# Mutations in a nanobody modelled against a bacterial antidote protein

The surface of the target that the binder covers runs from a stretch of β-strands onto a neighbouring helix, and it mixes aliphatic side chains with polar and charged ones. The target is the antidote component of a bacterial toxin-antitoxin system, possibly a single domain of it, and the binder is a nanobody of 122 residues. All structures and binding outcomes described here are computational predictions, and none comes from an assay.

Target sequence: MATHNATIERKDSSATLKLALGETVLDIVLTEDKPNDVKTVFNKLLEQLKSGEFDFNLSDEKEDLYFHICKEYITQLNAELKSTYKELQDNGLL

Starting binder: EVQLVESGGGLVQPGGSLRLSCAASGFTFSSYAMSWVRQAPGKGLEWIGRIYSEVFRGYNPSLESLVTISRDNSKNTLYLQMNSLRAEDTATYYCARAADDNLLKEFNMDYWGQGTTVTVSS

In silico complex, binder last:
């Protein structure tokens, strides 16, 4: 059983994650214009990937798609926490 | 009750373009992924594509260059734009609602429209 392929097509200010799944190609547009929509899709995708039923190899990063998404999510959460902490300090709430 | 009503079908010449619409009612349209499926005369069903949101779509690879699926959640309407039409694109086109939100599994549609017929002929 072959691992499915995932690729990232990059353009100017956005990228498209393409998932090849049998006779279907799924396109996820990674745009800064709709960050909440992108976050919602990633949350749903993570839930479905962690079951282990589908394995994707992200060829651009030479790693498993699930690991890649988790690393990006953790990185984003760390940045948000640092920003929130700084804002609380600046306003004298800490 | 869930209702899906397709429109915009008709006769079009080869090389032409056509935009189909699907008016949805009876459910929270924005909460469901929506699909287009077609059936040529004497053939089985052929899945065209599915839209989850403006940032997440899926397509049949053989049709990806010919079609664009979009939705307008404020109007509860699903659209199918078709370009460079050929005689083999003659079919009845259906919109359908996905039964669940599983992104990676076989699609299971629970409600279907009555279809709209597209004929591509000179």

Residues are numbered sequentially along each chain, without an antibody numbering scheme. Each variant mutates the running best binder and is compared with it. The first running best is the starting design, which has no reliably predicted position on the target.

## Leucine in place of Val55

Leucine in place of Val55, in the binder's CDR2 loop, produces much tighter predicted binding. The binder now settles into a defined position, with Leu55 forming a backbone hydrogen bond to target Val29 and lying against target Val29, Thr31, Asp37 and Val38. Its longer side chain plausibly helps bridge strand and helix. This variant becomes the running best.

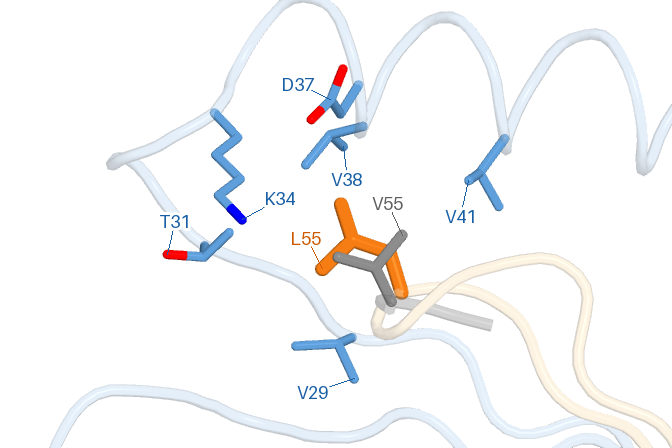
Leucine (orange) in place of Val55 (gray), with target residues including Val29, Thr31, Asp37 and Val38 in blue. The close-ups each come from a single predicted structure, whose polar contacts are dashed; only those that persist from model to model count as bonds in the text.

## Serine in place of Leu103

Serine in place of Leu103, in CDR3, is expected to weaken the complex greatly. Leu103 rests on target Leu26 and makes a backbone hydrogen bond to target Gln48, whereas the variant cannot be placed reliably. Serine has the same backbone, so the loss of nonpolar surface is the likelier cause.

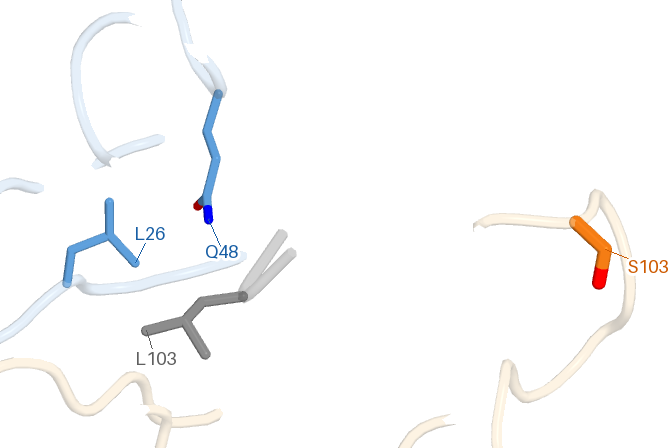
Serine in place of Leu103, overlaid on the earlier pose beside target Leu26 and Gln48.

## Tyrosine in place of Gly58

The predicted effect of tyrosine in place of Gly58, in CDR2, is a large reduction in binding. Gly58 only grazes target Thr24, Val25 and Leu26, and with tyrosine no dependable complex emerges. There may be too little room for a ring so near the strand.

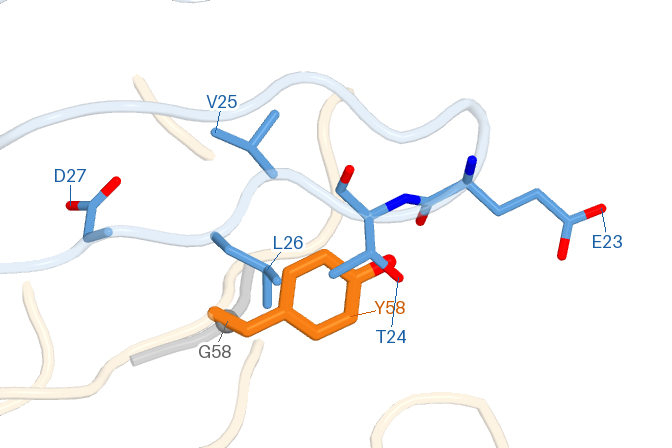
Tyrosine in place of Gly58, overlaid on the earlier pose along target Glu23 to Asp27.

## Isoleucine, histidine and tryptophan in place of Leu55, Phe56 and Arg57

Isoleucine in place of Leu55, histidine in place of Phe56 and tryptophan in place of Arg57 together produce much looser modelled binding. In the running best, binder residues 55 and 57 pair with the backbone of target Val29 and Asp27, while Phe56 nestles among target Leu26, Ile28, Val41, Lys44, Leu45 and Gln48. The variant has no settled position. Polar histidine may suit that largely nonpolar patch poorly, but its effect is not isolated.

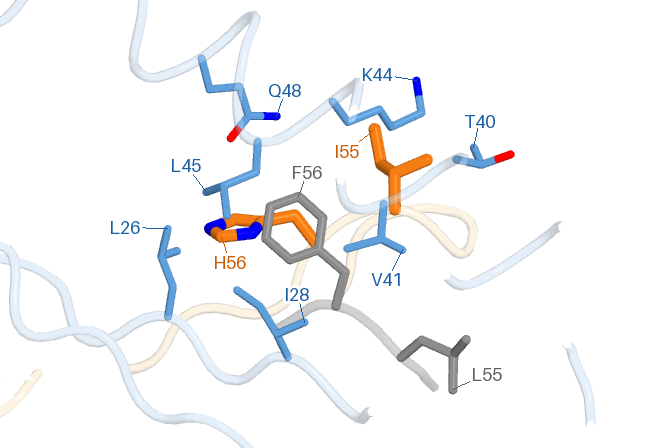
Histidine in place of Phe56 and isoleucine in place of Leu55, overlaid on the earlier pose near target Leu26, Ile28, Val41 and Leu45.

## Asparagine in place of Gly58

Asparagine in place of Gly58 is expected to weaken the complex severely. Where glycine makes only glancing contact, Asn58 hydrogen-bonds to target Thr24 and leans on target Leu26, and binder Tyr59 gains a backbone hydrogen bond to target Thr24. These added contacts do not explain the loss.

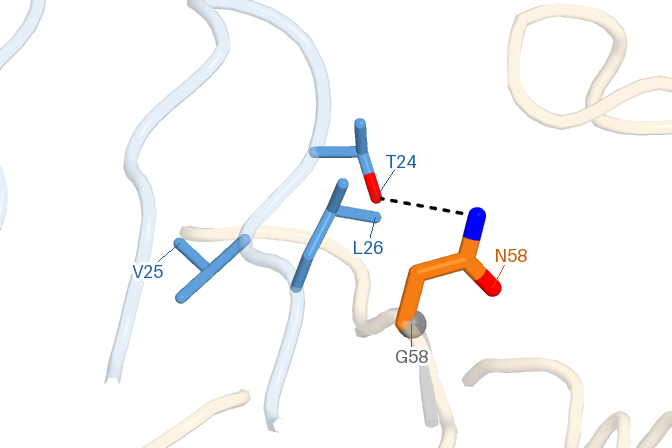
Asparagine in place of Gly58, beside target Thr24, Val25 and Leu26.

## Glutamate in place of Tyr59

The computed effect of glutamate in place of Tyr59, in CDR2, is a large reduction in binding. Tyr59 pairs with the backbone of target Val25 and lies over target Asp27, while Glu59 holds no lasting contact. The binder shifts, parting its Phe56 from target Leu26 and its Glu64 from target Val25 and Asp27. Repulsion between the new carboxylate and target Asp27 may drive the move.

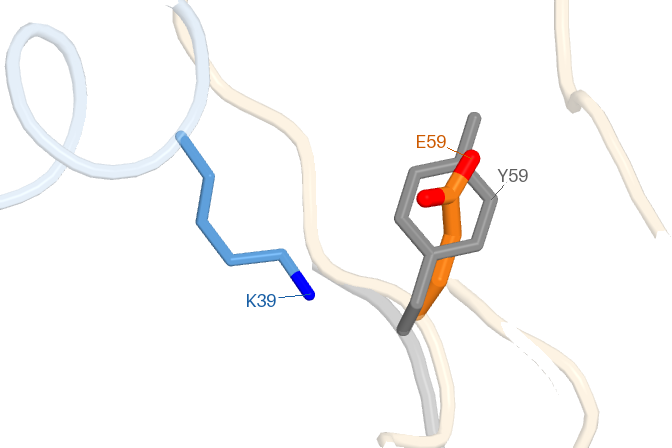
Glutamate in place of Tyr59, with the earlier binder overlaid on the new pose and target Lys39 drawn.

## Threonine in place of Arg57

Threonine in place of Arg57 produces tighter predicted binding. Both residues make the same backbone hydrogen bond with target Asp27, and binder Asp101 loses one to target Gln48, so the contacts do not account for the gain. Threonine's preference for extended backbone may steady the pairing. The mutation joins Leu55 in the running best.

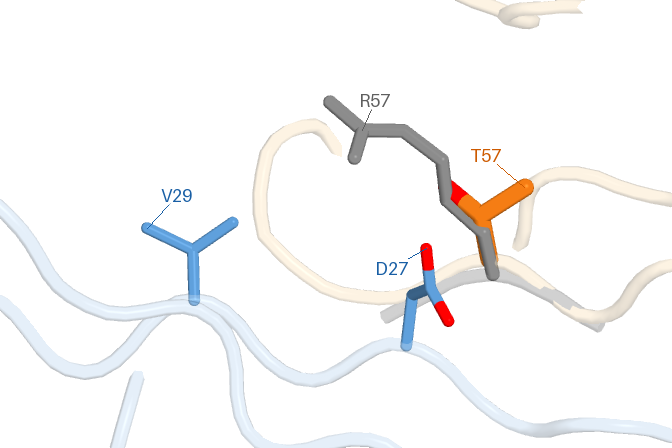
Threonine in place of Arg57, beside target Asp27 and Val29.

## Alanine in place of Gly58

Alanine in place of Gly58 is expected to weaken the complex. Like glycine, it merely brushes target Thr24, Val25 and Leu26, and binder Asp101 regains its backbone bond to target Gln48. The contacts show no penalty, but the site may need glycine's small size or backbone freedom.

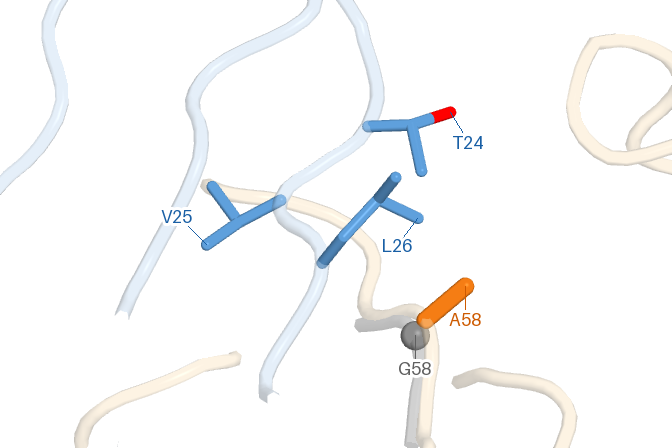
Alanine in place of Gly58, beside target Thr24, Val25 and Leu26.

## Valine, arginine and valine in place of Leu55, Thr57 and Ala98

The predicted effect of valine in place of Leu55, arginine in place of Thr57 and valine in place of Ala98 is a large reduction in binding. The pairing with target Val29 and Asp27 gives way to an uncertain placement. Ala98, in CDR3, has no persistent target contact, and the other two mutations restore the starting residues, which may suffice to explain the result.

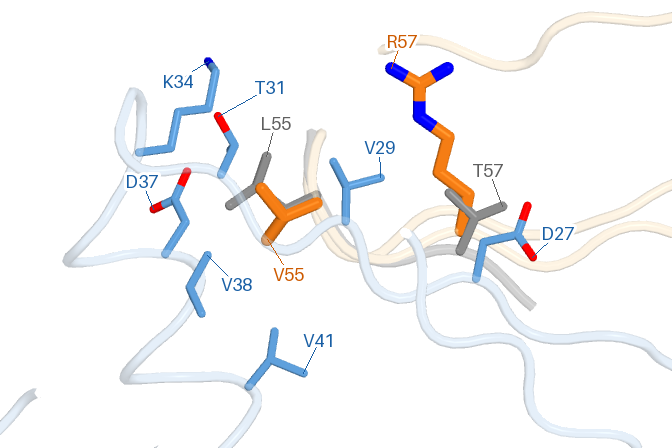
Valine in place of Leu55 and arginine in place of Thr57, with target Asp27, Val29, Thr31 and Asp37.

## Tryptophan in place of Phe56

Tryptophan in place of Phe56 produces much looser computed binding. Trp56 keeps contact with target Val41 and Lys44 but loses target Leu26, Ile28 and Leu45. The larger ring probably fits poorly between strand and helix.

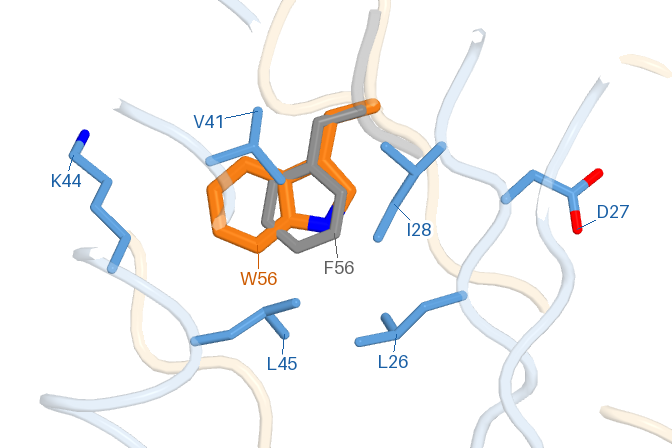
Tryptophan in place of Phe56, among target Leu26, Ile28, Val41, Lys44 and Leu45.

## Valine in place of Leu55

Valine in place of Leu55 is expected to leave the strength of the complex about unchanged. Val55 retains the backbone bond and contact with target Val29 and still touches target Asp37, but gives up Thr31 and Val38. Binder Asp101 and Leu103 gain contacts with target Gln48 and Lys44, respectively, while binder Phe56 leaves target Leu45. Leucine's advantage thus appears to depend on context, being large beside Arg57 and not evident beside Thr57. The running best keeps Leu55.

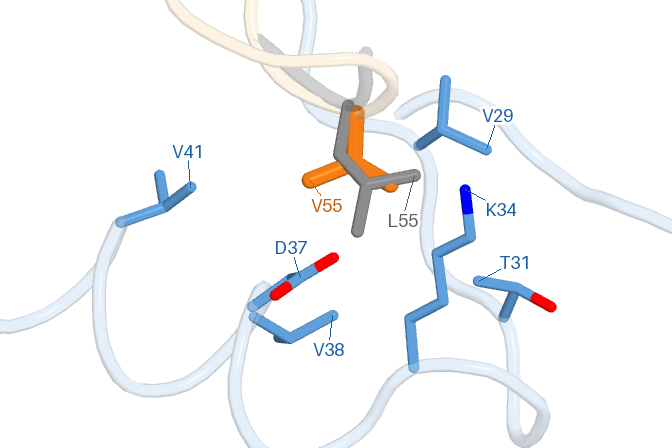
Valine in place of Leu55, near target Val29, Thr31, Asp37 and Val38.

## Leucine in place of Gly58

The modelled effect of leucine in place of Gly58 is a large reduction in binding. The light contact with target Thr24 to Leu26 gives way to no trustworthy arrangement, again suggesting that this position has little tolerance for a side chain.

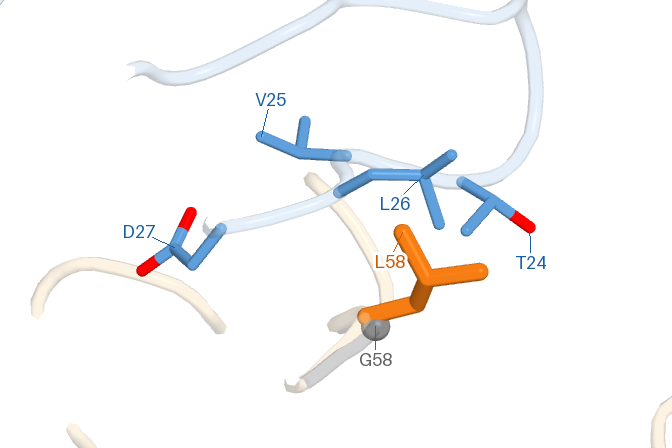
Leucine in place of Gly58, overlaid on the earlier pose along target Thr24 to Asp27.

## Isoleucine, arginine and serine in place of Leu55, Thr57 and Asn102

Isoleucine in place of Leu55, arginine in place of Thr57 and serine in place of Asn102 produce roughly equivalent predicted binding. The backbone bonds to target Val29 and Asp27 persist, Ile55 trades target Thr31 for Val41, and binder residue 102, in CDR3, still only skims target Gln48. Binder Asp101 gains a backbone bond to that glutamine, and binder Phe56 loses target Leu45. Isoleucine seems a workable substitute here, although opposing effects could cancel. None of these mutations is kept.

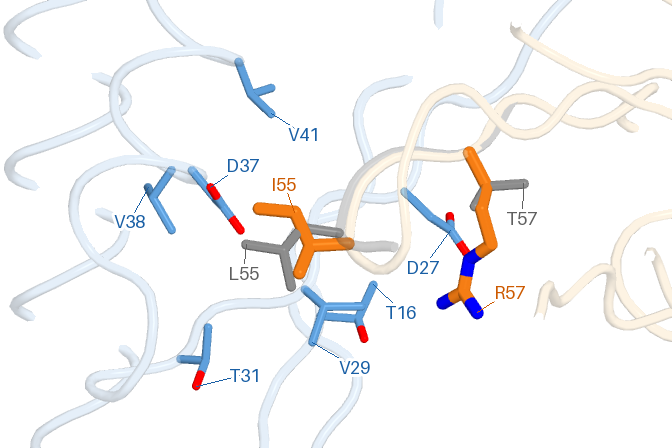
Isoleucine in place of Leu55 and arginine in place of Thr57, near target Asp27, Val29, Val38 and Val41.

## Lysine in place of Leu55

Lysine in place of Leu55 is expected to weaken the complex greatly. Leucine covers target Val29, Thr31, Asp37 and Val38, but with lysine the binder finds no clear position. Burying a charge against the valines probably costs more than the nearby aspartate can repay.

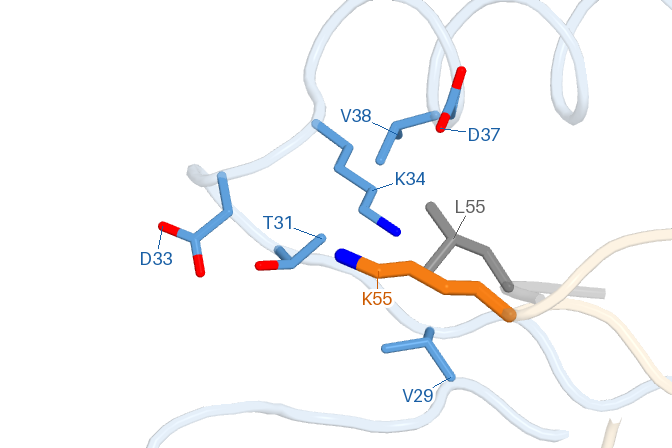
Lysine in place of Leu55, overlaid on the earlier pose near target Val29, Lys34, Asp37 and Val38.

## Serine in place of Phe56

The predicted effect of serine in place of Phe56 is a large reduction in binding. The ring spans target Leu26, Ile28, Val41, Lys44 and Leu45, and the serine variant does not dock convincingly. Serine is likely too small and polar for this patch.

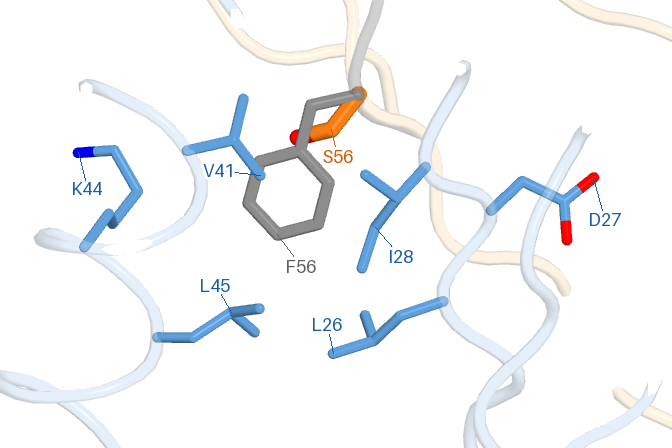
Serine in place of Phe56, overlaid on the earlier pose among target Leu26, Ile28, Val41 and Leu45.

## Leucine, serine and histidine in place of Phe56, Asn102 and Glu106

Leucine in place of Phe56, serine in place of Asn102 and histidine in place of Glu106 produce tighter computed binding. Of the ring's partners, Leu56 keeps only target Val41 and Lys44, and Ser102 remains at the margin of target Gln48. Glu106, in CDR3, sits near the like charge of target Glu23, whereas His106 rests against that residue and hydrogen-bonds to its backbone and to target Thr24. Binder Asp101 also gains hydrogen bonds to target Gln48, and binder Leu103 gains contact with target Leu26.

Replacing repulsion with hydrogen bonds is a plausible source of the gain, but no variant isolates it. All three mutations pass into the running best.

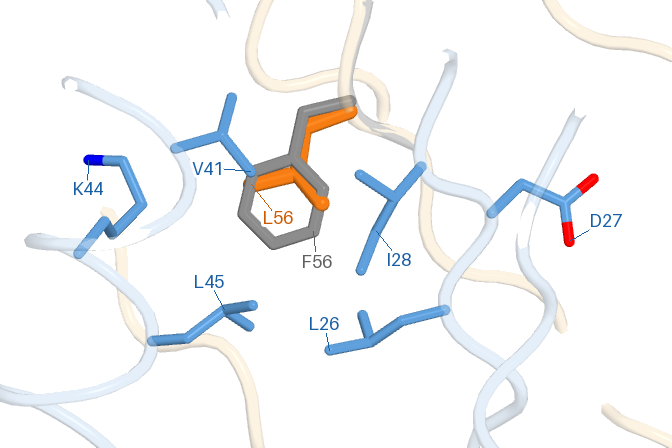
Leucine in place of Phe56, with target Leu26, Ile28, Val41, Lys44 and Leu45.

## Aspartate, arginine and phenylalanine in place of Leu55, Ser102 and Leu103

Aspartate in place of Leu55, arginine in place of Ser102 and phenylalanine in place of Leu103 are expected to weaken the complex severely. Beforehand, Leu55 touches target Val29, Thr31, Asp37 and Val38, and Leu103 fits against target Leu26, Lys44, Leu45 and Gln48. Afterwards, the binder's position is uncertain. A carboxylate near target Asp37 or added bulk in CDR3 could each contribute.

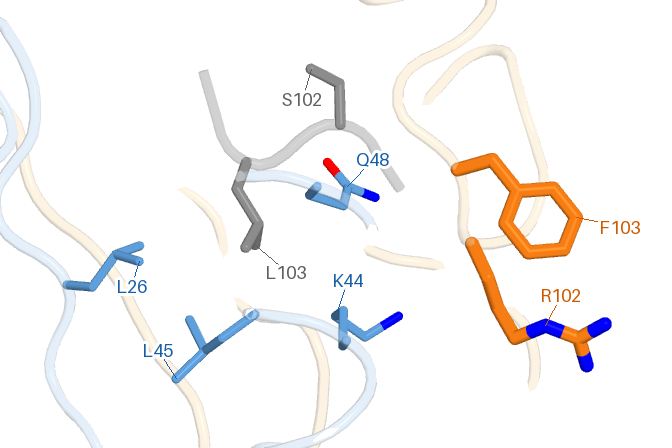
Phenylalanine in place of Leu103 and arginine in place of Ser102, overlaid on the earlier pose near target Leu26, Lys44, Leu45 and Gln48.

## Isoleucine, tyrosine and isoleucine in place of Leu56, Thr57 and Tyr59

The modelled effect of isoleucine in place of Leu56, tyrosine in place of Thr57 and isoleucine in place of Tyr59 is a large reduction in binding. The original segment touches target Val41 and Lys44 and pairs with target Asp27 and Val25, while the variant yields no credible complex. The new side chains may disturb that pairing, though their individual shares are unknown.

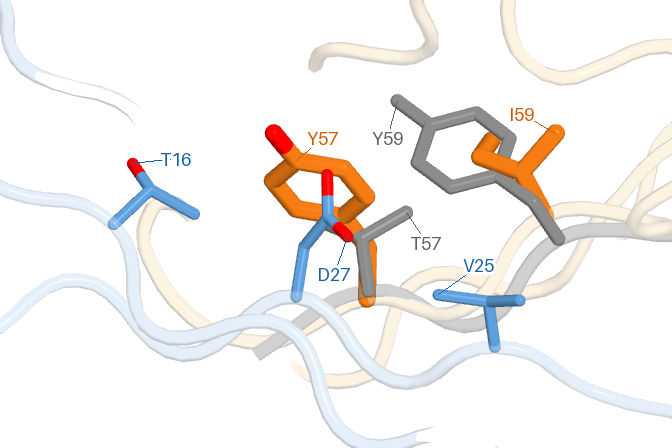
Isoleucine in place of Tyr59 and tyrosine in place of Thr57, overlaid on the earlier pose near target Thr16, Val25 and Asp27.

## Arginine in place of Thr57

Arginine in place of Thr57 produces roughly equivalent predicted binding. The backbone bond to target Asp27 survives the exchange. Threonine's earlier advantage does not recur, perhaps because the rest of the interface now holds the segment well enough. The running best keeps Thr57.

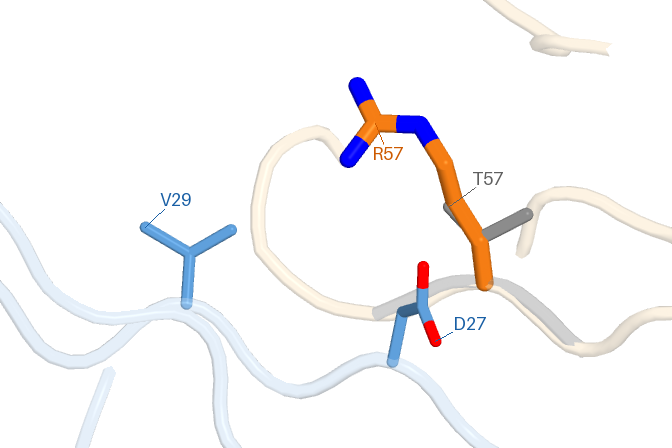
Arginine in place of Thr57, beside target Asp27 and Val29.

## The final design and what the predictions favor

The overall best design carries Leu55, Leu56, Thr57, Ser102 and His106. It is predicted to bind far better than the starting design, through a confidently modelled interface.

Final binder: EVQLVESGGGLVQPGGSLRLSCAASGFTFSSYAMSWVRQAPGKGLEWIGRIYSELLTGYNPSLESLVTISRDNSKNTLYLQMNSLRAEDTATYYCARAADDSLLKHFNMDYWGQGTTVTVSS

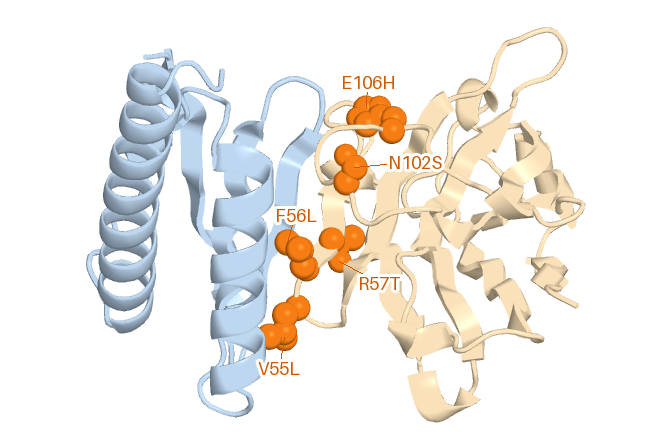
The whole final complex, with the target pale blue, the binder pale orange and the side chains that differ from the start as orange spheres.

The predictions favor a CDR2 that runs along the target's strand, with binder residues 55, 57 and 59 bonded backbone to backbone with target Val29, Asp27 and Val25. Position 55 suits an aliphatic side chain: leucine, or valine or isoleucine in some backgrounds. Position 56 accepts phenylalanine or, alongside Ser102 and His106, leucine. Threonine matches or betters arginine at 57, glycine outperforms every replacement tried at 58, and tyrosine is best retained at 59.

In CDR3, the favored design has leucine at 103 to bridge strand and helix, and histidine at 106 beside target Glu23 and Thr24. Other modelled contacts are untested by mutation. Binder Leu104 meets target Leu21 and Leu49, framework Trp47 and Pro61 rest on target Thr24, and binder Glu54, Glu64 and Asp101 form salt bridges with target Lys34, Lys18 and Lys44, respectively.

The predictions disfavor a charge at binder position 55, tryptophan at 56, serine at 56 or 103, a side chain at 58 and glutamate at 59. Less certainly, they also argue against an acidic residue at 106, facing target Glu23.